# Redesigning a minibinder for HIV-1 protease

The target was HIV-1 protease: PQITLWQRPIVTIKIGGQLREALLNTGADDTVLEDIDLPGRWKPKLIVGIGGFVKVRQYEQVPIEIAGHKVVGTVLIGPTPSNIIGRNLMTQLGATLNF

The starting minibinder was: GPEEFLREIEEIVRGTNLTVTYRSKTVIEDGRRVIRQIFRVTNPKDEGVSRVFSSAEEFNQRSQSFLEEVREFKEEVLAEEAAAQ

In silico complex, binder last:
Amino acid sequence: PQITLWQRPIVTIKIGGQLREALLNTGADDTVLEDIDLPGRWKPKLIVGIGGFVKVRQYEQVPIEIAGHKVVGTVLIGPTPSNIIGRNLMTQLGATLNF
Amino acid sequence: GPEEFLREIEEIVRGTNLTVTYRSKTVIEDGRRVIRQIFRVTNPKDEGVSRVFSSAEEFNQRSQSFLEEVREFKEEVLAEEAAAQ
């Protein structure tokens, strides 16, 4: 189902054995979370932040639970003003919620 | 413990430009305090591999697989360095 953003939903996520809150943001391509220690492989990625480029660690195929629904996808770990669930995971979440 | 495991990782990466780091932190997991141990191996391109252990059981079950993952990462880095020569 399509999630309505009238109230800018903040949801509970579980990732790497850790609970966090994150904003569902249809305006963001990517999912960016801070201060989480993940297992596995990463590569550096530069993303656009307020003061220019910000370097983040890109982890692929990360299991993450968003509002009680388990999905798997790419998560960027690095400094961010707010934890953001972007379209890359919301597309999986939409398919999960349809069923 | 963590010092002995760190030395095992350091031995695997000896002679390379890989950096091994360890840290621990206390977190709340299911309402309880646990100590989480984080091991990372990073190359000069800032790529890497990591593993997180939150219990002795996890360490006993998963530590050897992490050593194999470090060896695989090391071989990939060495192969890339040889190709760039």

Every structure and binding outcome here was predicted by computer, and none was measured.

1. Swapping binder Arg51 to Met gave a gain in predicted affinity. Arg51, on the binder's third strand, had only grazed target Pro39, and methionine made no lasting target contact. Elsewhere, binder Arg36 settled against target Asp37, while binder Arg40 lost its salt bridge to that residue. These contacts did not clearly explain the gain. The Met51 mutant became the current lead.

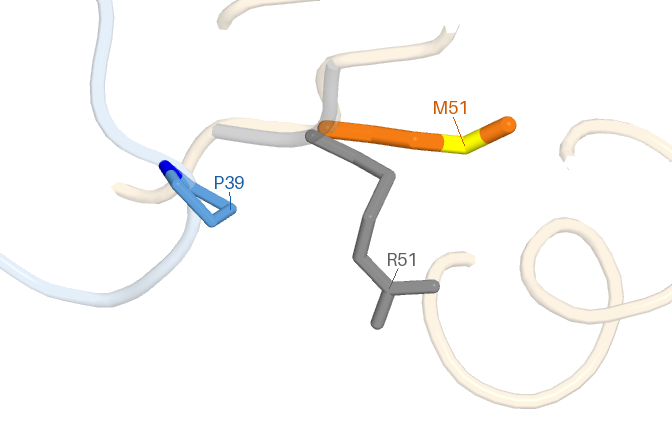
Binder Arg51 to Met near target Pro39, with the old side chain in gray, the new one in orange and target residues in blue. Throughout, dashed lines are the polar contacts of just the one model drawn; the discussion ignores those that don't recur across predictions.

2. Val52 to Ser and Phe73 to Ala left the design a far weaker predicted binder. On the third strand, Val52 had rested against target Asp37 and Pro39, whereas serine hydrogen-bonded to the Asp37 backbone. On the second helix, alanine gave up the contact Phe73 had made with target Arg41. Binder Arg36 also let go of target Gln18. New polar contacts formed elsewhere but apparently could not replace the lost packing, and the pair was dropped.

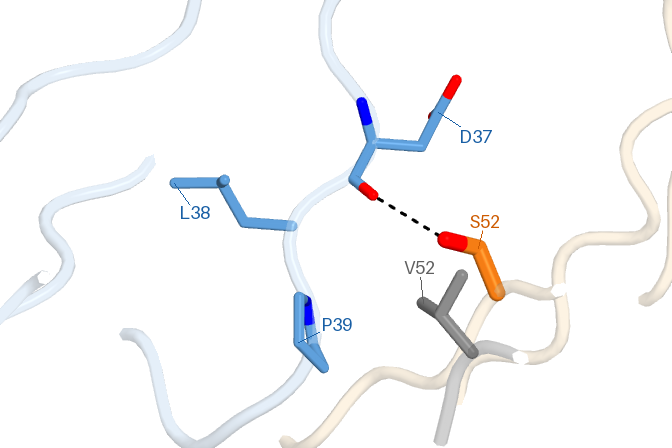
Binder Val52 to Ser, with target Asp37, Leu38 and Pro39.

3. Ser50 to Ala was predicted to make little difference to binding. This third-strand serine had hydrogen-bonded to the backbone of target Leu38. Alanine lost that bond but kept the backbone-to-backbone bond with target Gly40, and binder Arg40 regained its salt bridge to target Asp37. The hydroxyl seemed dispensable, though the current lead stayed as it was.

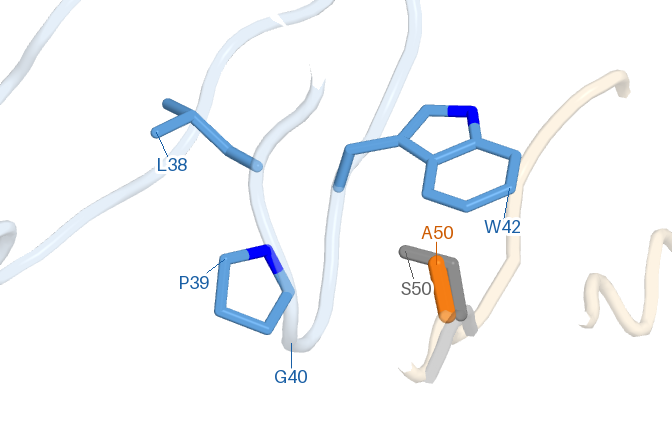
Binder Ser50 to Ala, with target Leu38, Pro39, Gly40 and Trp42.

4. The mutant carrying Asp46 to Glu and Ser50 to Phe was expected to bind far less avidly than the current lead. Asp46 had tied the third strand to target Trp42, Pro44 and Lys55, while Ser50 held target Leu38 and Gly40. The mutant could not be placed reliably on the target and was discarded. A bulky ring may have crowded the paired backbones, but neither swap was tested alone.

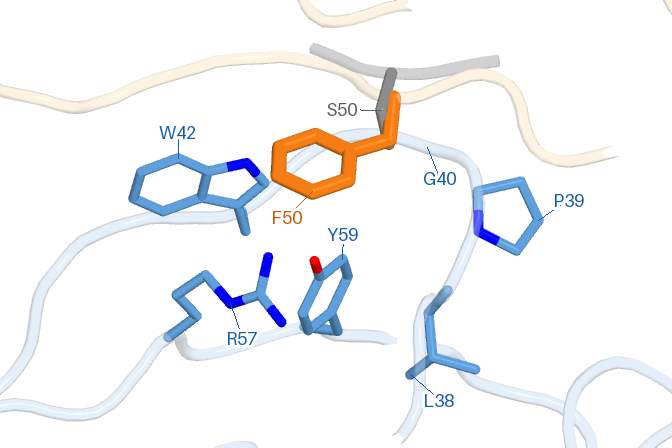
Binder Ser50 to Phe, with target residues including Leu38, Gly40, Trp42 and Arg57.

5. In the model, the Asp30 to Gln mutant performed on par with the current lead. Asp30, in a binder loop, had formed a salt bridge with target Lys14, which neutral glutamine only brushed. Salt bridges appeared from binder Lys25 to target Asp35 and from binder Arg40 to target Asp37. Either these compensated or the loop's charge pair mattered little. The swap was not kept.

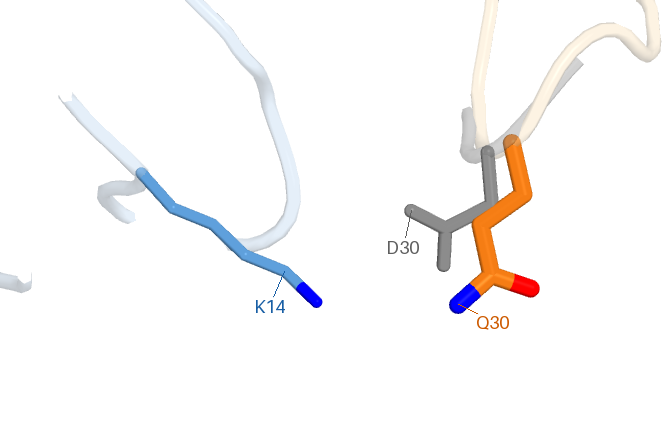
Binder Asp30 to Gln beside target Lys14.

6. Glu69 to Tyr with Phe73 to Leu was a predicted regression from the current lead. Both positions lay on the second helix near target Arg41. Tyrosine lost the glutamate's faint contact, and leucine hardly reached the arginine that Phe73 had leaned on. An aromatic face suits arginine's flat, charged end, so losing that ring may have hurt, although the two swaps were not separated. Neither was retained.

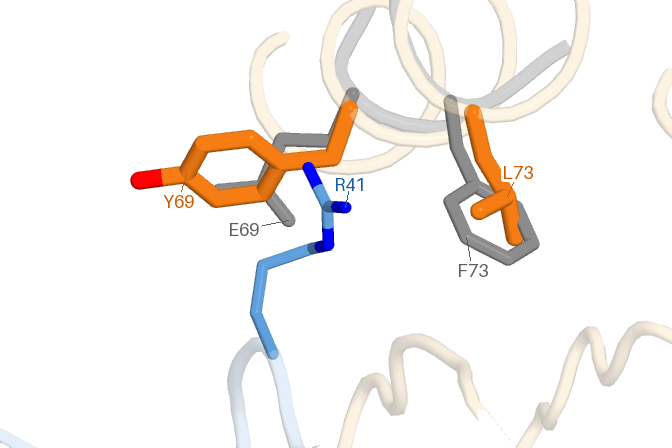
Binder Phe73 to Leu and Glu69 to Tyr, with target Arg41.

7. Glu47 to Val plus Gly48 to Thr brought a large loss in predicted affinity. On the third strand, Glu47 had lain along target Lys43 and Pro44, but valine met target Arg41 instead. Threonine kept the glycine's backbone bond to target Trp42 and added side-chain contact, while binder Arg40 lost its own contact with that tryptophan. Two branched side chains may have fitted this stretch poorly, and both were dropped.

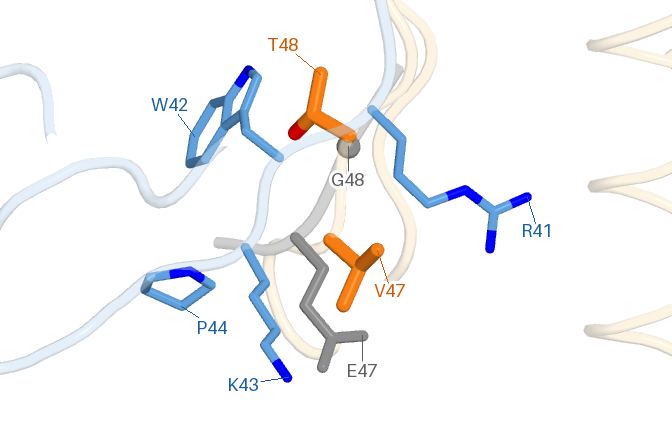
Binder Glu47 to Val and Gly48 to Thr, with target Arg41, Trp42, Lys43 and Pro44.

8. Val41 to Gly left the design a weaker binder in the prediction. This second-strand valine had only skimmed target Trp42, so little direct contact was at stake. Yet binder Glu47 slipped off target Pro44, and binder Ser50 lost its bond to target Leu38. Valine favors strands and glycine is flexible, so the swap may have loosened the sheet behind the interface. Valine stayed.

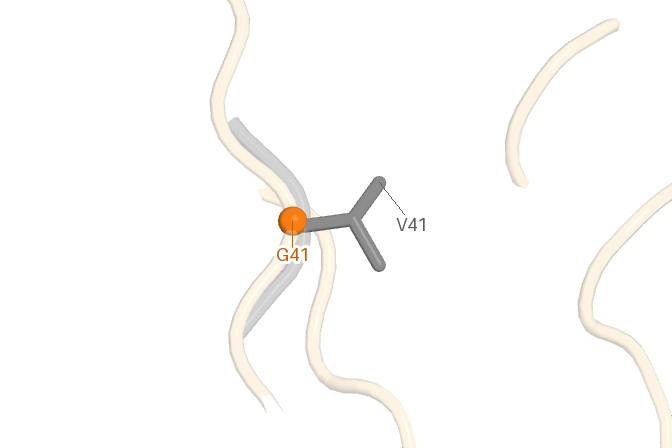
Binder Val41 to Gly, with no target residue close enough to draw.

9. Gly48 to Ala with Glu76 to Ser was predicted to impair binding severely. Alanine kept the backbone bond to target Trp42 and pressed against that residue, while serine on the second helix gave up Glu76's salt bridge to target Arg41. Binder Arg23 and Arg36 also lost salt bridges to target Asp37. Crowding at position 48, the missing charge at 76, or both could have been responsible. The current lead stood.

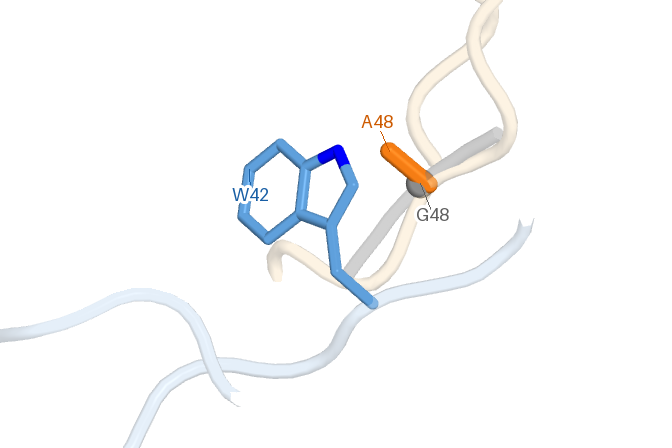
Binder Gly48 to Ala beside target Trp42.

10. The Asp46 to Ser, Glu72 to Trp mutant was expected to bind less tightly than the current lead. Serine preserved the contacts with target Trp42 and Pro44 but offered target Lys55 a hydrogen bond in place of a salt bridge. On the second helix, tryptophan remained as marginal to target Arg41 as Glu72 had been. The lost charge pair was a plausible but unproven cause, and both swaps were set aside.

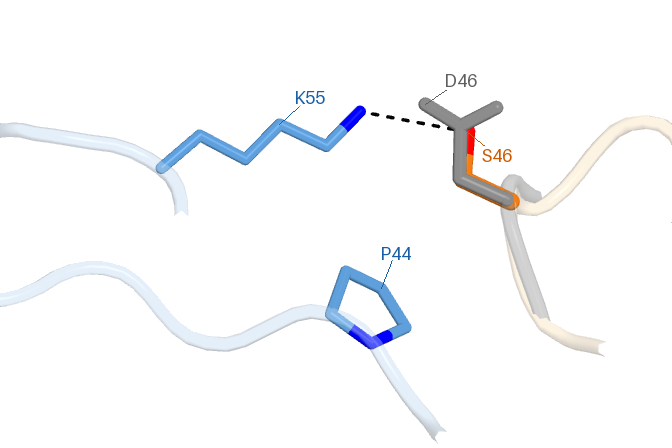
Binder Asp46 to Ser, with target Pro44 and Lys55.

11. The mutant combining Thr42 to Ile and Ser50 to Ala performed better than the current lead in the model. On the second strand, isoleucine lay against target Trp42 as threonine had, but offered the ring a larger, fully nonpolar surface. Alanine kept the backbone bond to target Gly40. Salt bridges formed from binder Arg40 to target Asp37 and from binder Asp46 to target Arg57. Since Ala50 alone had been neutral, Ile42 probably supplied the gain, perhaps with alanine's help. Both joined Met51 in the current lead.

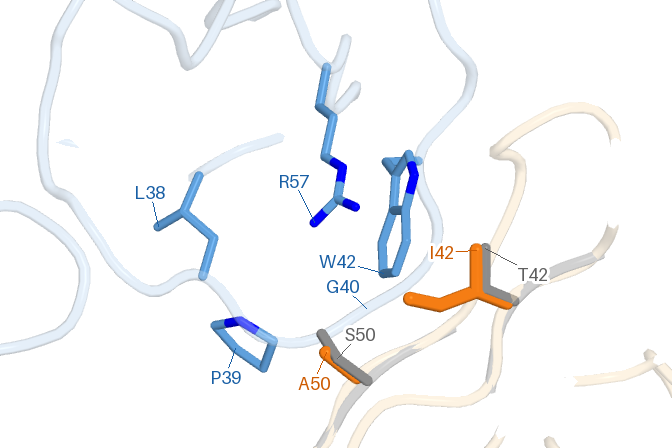
Binder Ser50 to Ala and Thr42 to Ile, with target Leu38, Pro39, Gly40, Trp42 and Arg57.

12. Val41 to Tyr with Ala50 to Leu was a steep predicted regression. Val41 had sat at the fringe of target Trp42, and Ala50 had paired with the backbone of target Gly40. No dependable binding arrangement emerged, so there were no new contacts to interpret. Added bulk at either position might have been the obstacle, and the mutant was discarded.

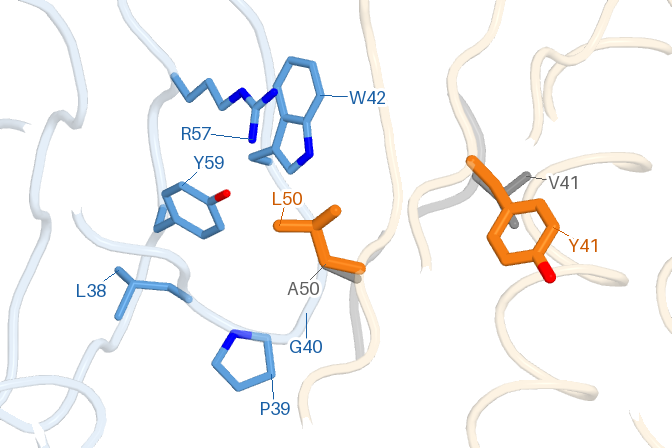
Binder Ala50 to Leu and Val41 to Tyr, with target residues including Leu38, Gly40 and Trp42.

13. Glu69 to Asn left predicted affinity about level. The helix glutamate had made only glancing contact with target Arg41, and asparagine made none that persisted. Binder Asp46 also eased off target Pro44 without evident cost. Position 69 seemed peripheral, and the swap was not adopted.

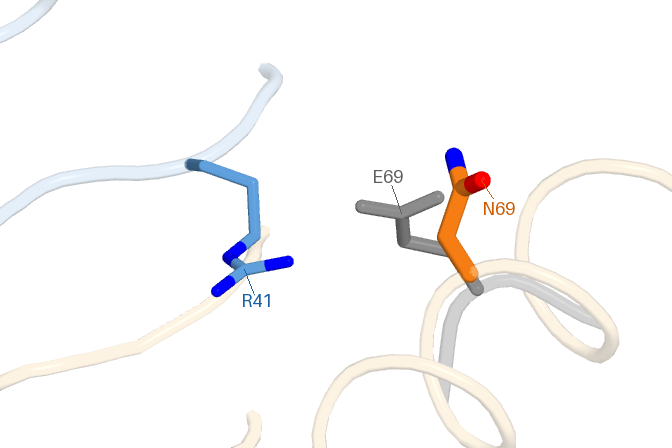
Binder Glu69 to Asn near target Arg41.

14. Asp30 to Ile left the design an about equally good predicted binder. The loop traded its salt bridge with target Lys14 for nonpolar contact with target Leu19, and binder Arg36 lost its salt bridge to target Asp37. Together with the glutamine result, this suggested that the loop did not need a charge here. The current lead kept Asp30.

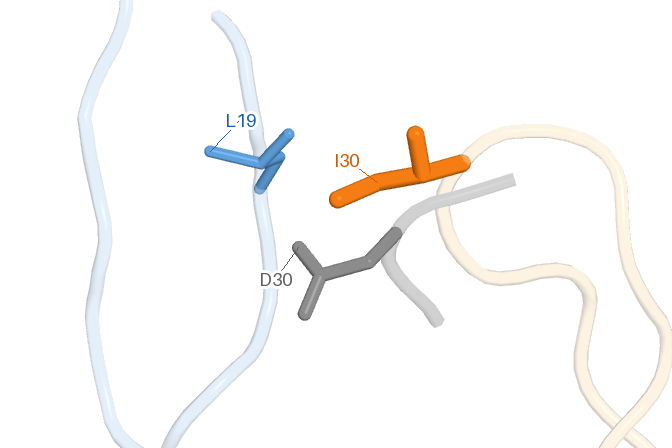
Binder Asp30 to Ile near target Leu19, with the old binder laid onto the new pose.

15. Ala50 to Trp was predicted to weaken binding sharply. Tryptophan kept the backbone bond to target Gly40 and reached target Trp42 and Arg57. However, binder Arg40 lost its hold on target Asp37 and Trp42, and binder Asp30 parted from target Lys14. The large ring seemed to win its contacts by displacing others. As a lone swap, it was the clearest evidence that position 50 preferred a small residue, and alanine stayed.

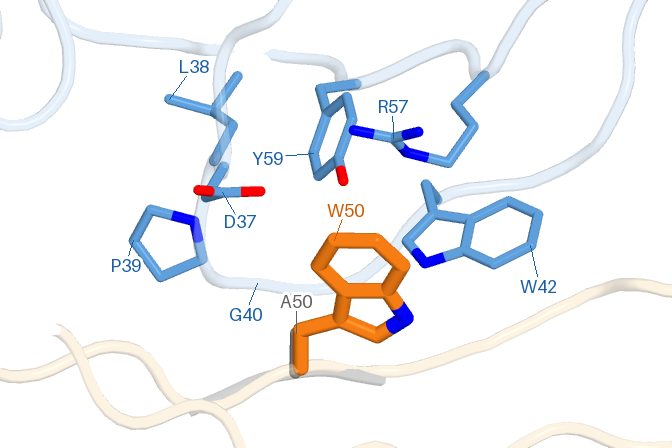
Binder Ala50 to Trp, with target residues including Asp37, Gly40, Trp42 and Arg57.

16. The Ile38 to Leu, Ala50 to Leu mutant was expected to bind less avidly than the current lead. On the binder's second strand, Leu38 touched target Asp37 as isoleucine had. Binder Leu50 kept its backbone bond and also leaned on Asp37, which lost its salt bridge to binder Arg40. This again fitted crowding at position 50, though the other swap could have contributed. Neither was kept.

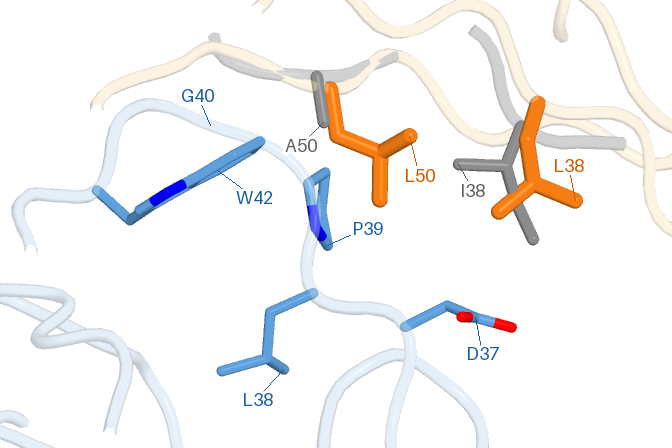
Binder Ala50 to Leu and Ile38 to Leu, with target Asp37, Leu38, Pro39, Gly40 and Trp42.

17. In the model, the mutant with Asp46 to Glu and Phe73 to Tyr performed worse than the current lead. The longer acid kept the salt bridge to target Lys55 but lost the one to target Arg57, while tyrosine preserved the ring contact with target Arg41. Binder Asp30 also lost its bridge to target Lys14. Aspartate's shorter reach may have suited the site better, but the added hydroxyl could not be ruled out as a cause. Both swaps were dropped.

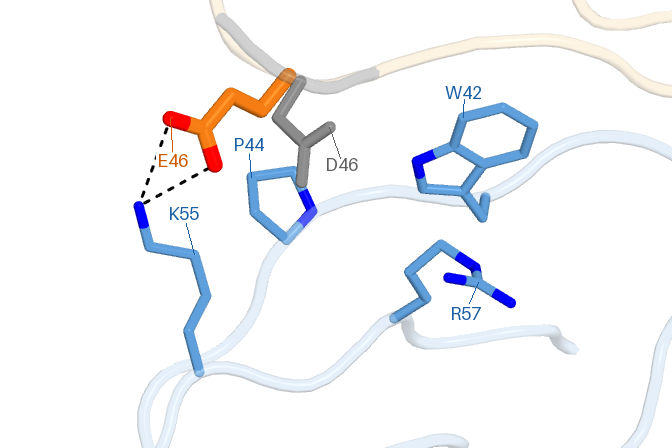
Binder Asp46 to Glu, with target Trp42, Pro44, Lys55 and Arg57.

18. Val49 to Trp amounted to no real predicted change from the current lead. Both side chains lay against target Gly40 and Arg41 from the third strand. With tryptophan present, binder Phe73 lost contact with Arg41 and binder Asp46 with target Pro44. The new ring may have stood in for Phe73 without adding anything, and valine was retained.

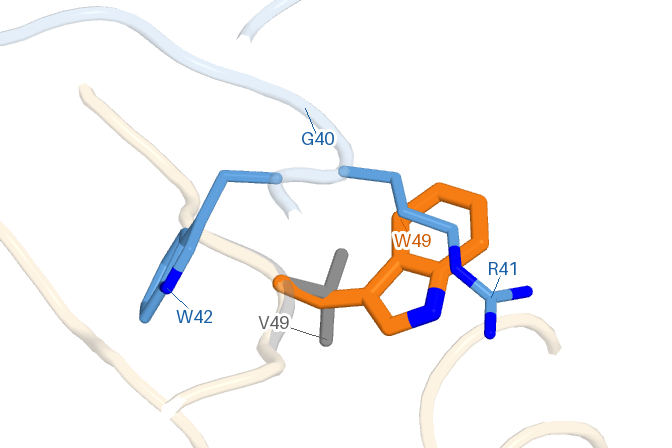
Binder Val49 to Trp, with target Gly40, Arg41 and Trp42.

The best design overall was mutant 11, carrying Arg51 to Met, Thr42 to Ile and Ser50 to Ala. It was predicted to bind far better than the starting design, with a confidently modelled interface.

Its sequence was: GPEEFLREIEEIVRGTNLTVTYRSKTVIEDGRRVIRQIFRVINPKDEGVAMVFSSAEEFNQRSQSFLEEVREFKEEVLAEEAAAQ

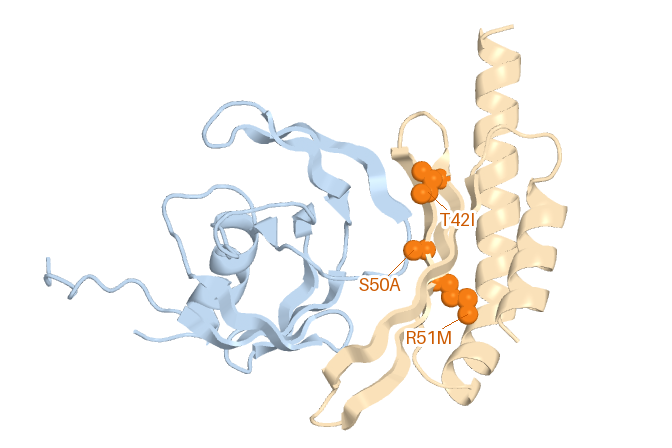
The final complex, with the target in pale blue, the binder in pale orange and the changed side chains Ile42, Ala50 and Met51 as orange spheres.

The predictions favored a binder that laid its third strand along the target's backbone, with binder Gly48 bonded to target Trp42 and binder position 50 to target Gly40. Alanine or serine suited position 50, and every mutant with something larger fared worse. Both mutants that replaced Gly48 also did badly, though each carried a second swap. Between them, position 49 accepted valine or tryptophan.

Around that pairing, the predictions favored nonpolar packing: binder Ile42 on target Trp42, binder Val52 on target Asp37 and Pro39, and binder Phe73 on target Arg41. Complementary charges completed the site. Binder Asp46 met target Lys55 and Arg57, binder Glu76 met target Arg41, and binder Lys25, Arg36 and Arg40 surrounded target Asp37. Met51 was preferred to arginine for reasons the contacts left unclear, while binder positions 30 and 69 tolerated losing their charge. The predictions argued most directly against bulk at binder position 50 and glycine at 41 and, on the evidence of paired swaps, for leaving binder Asp46, Glu47, Gly48, Val52, Phe73 and Glu76 in place.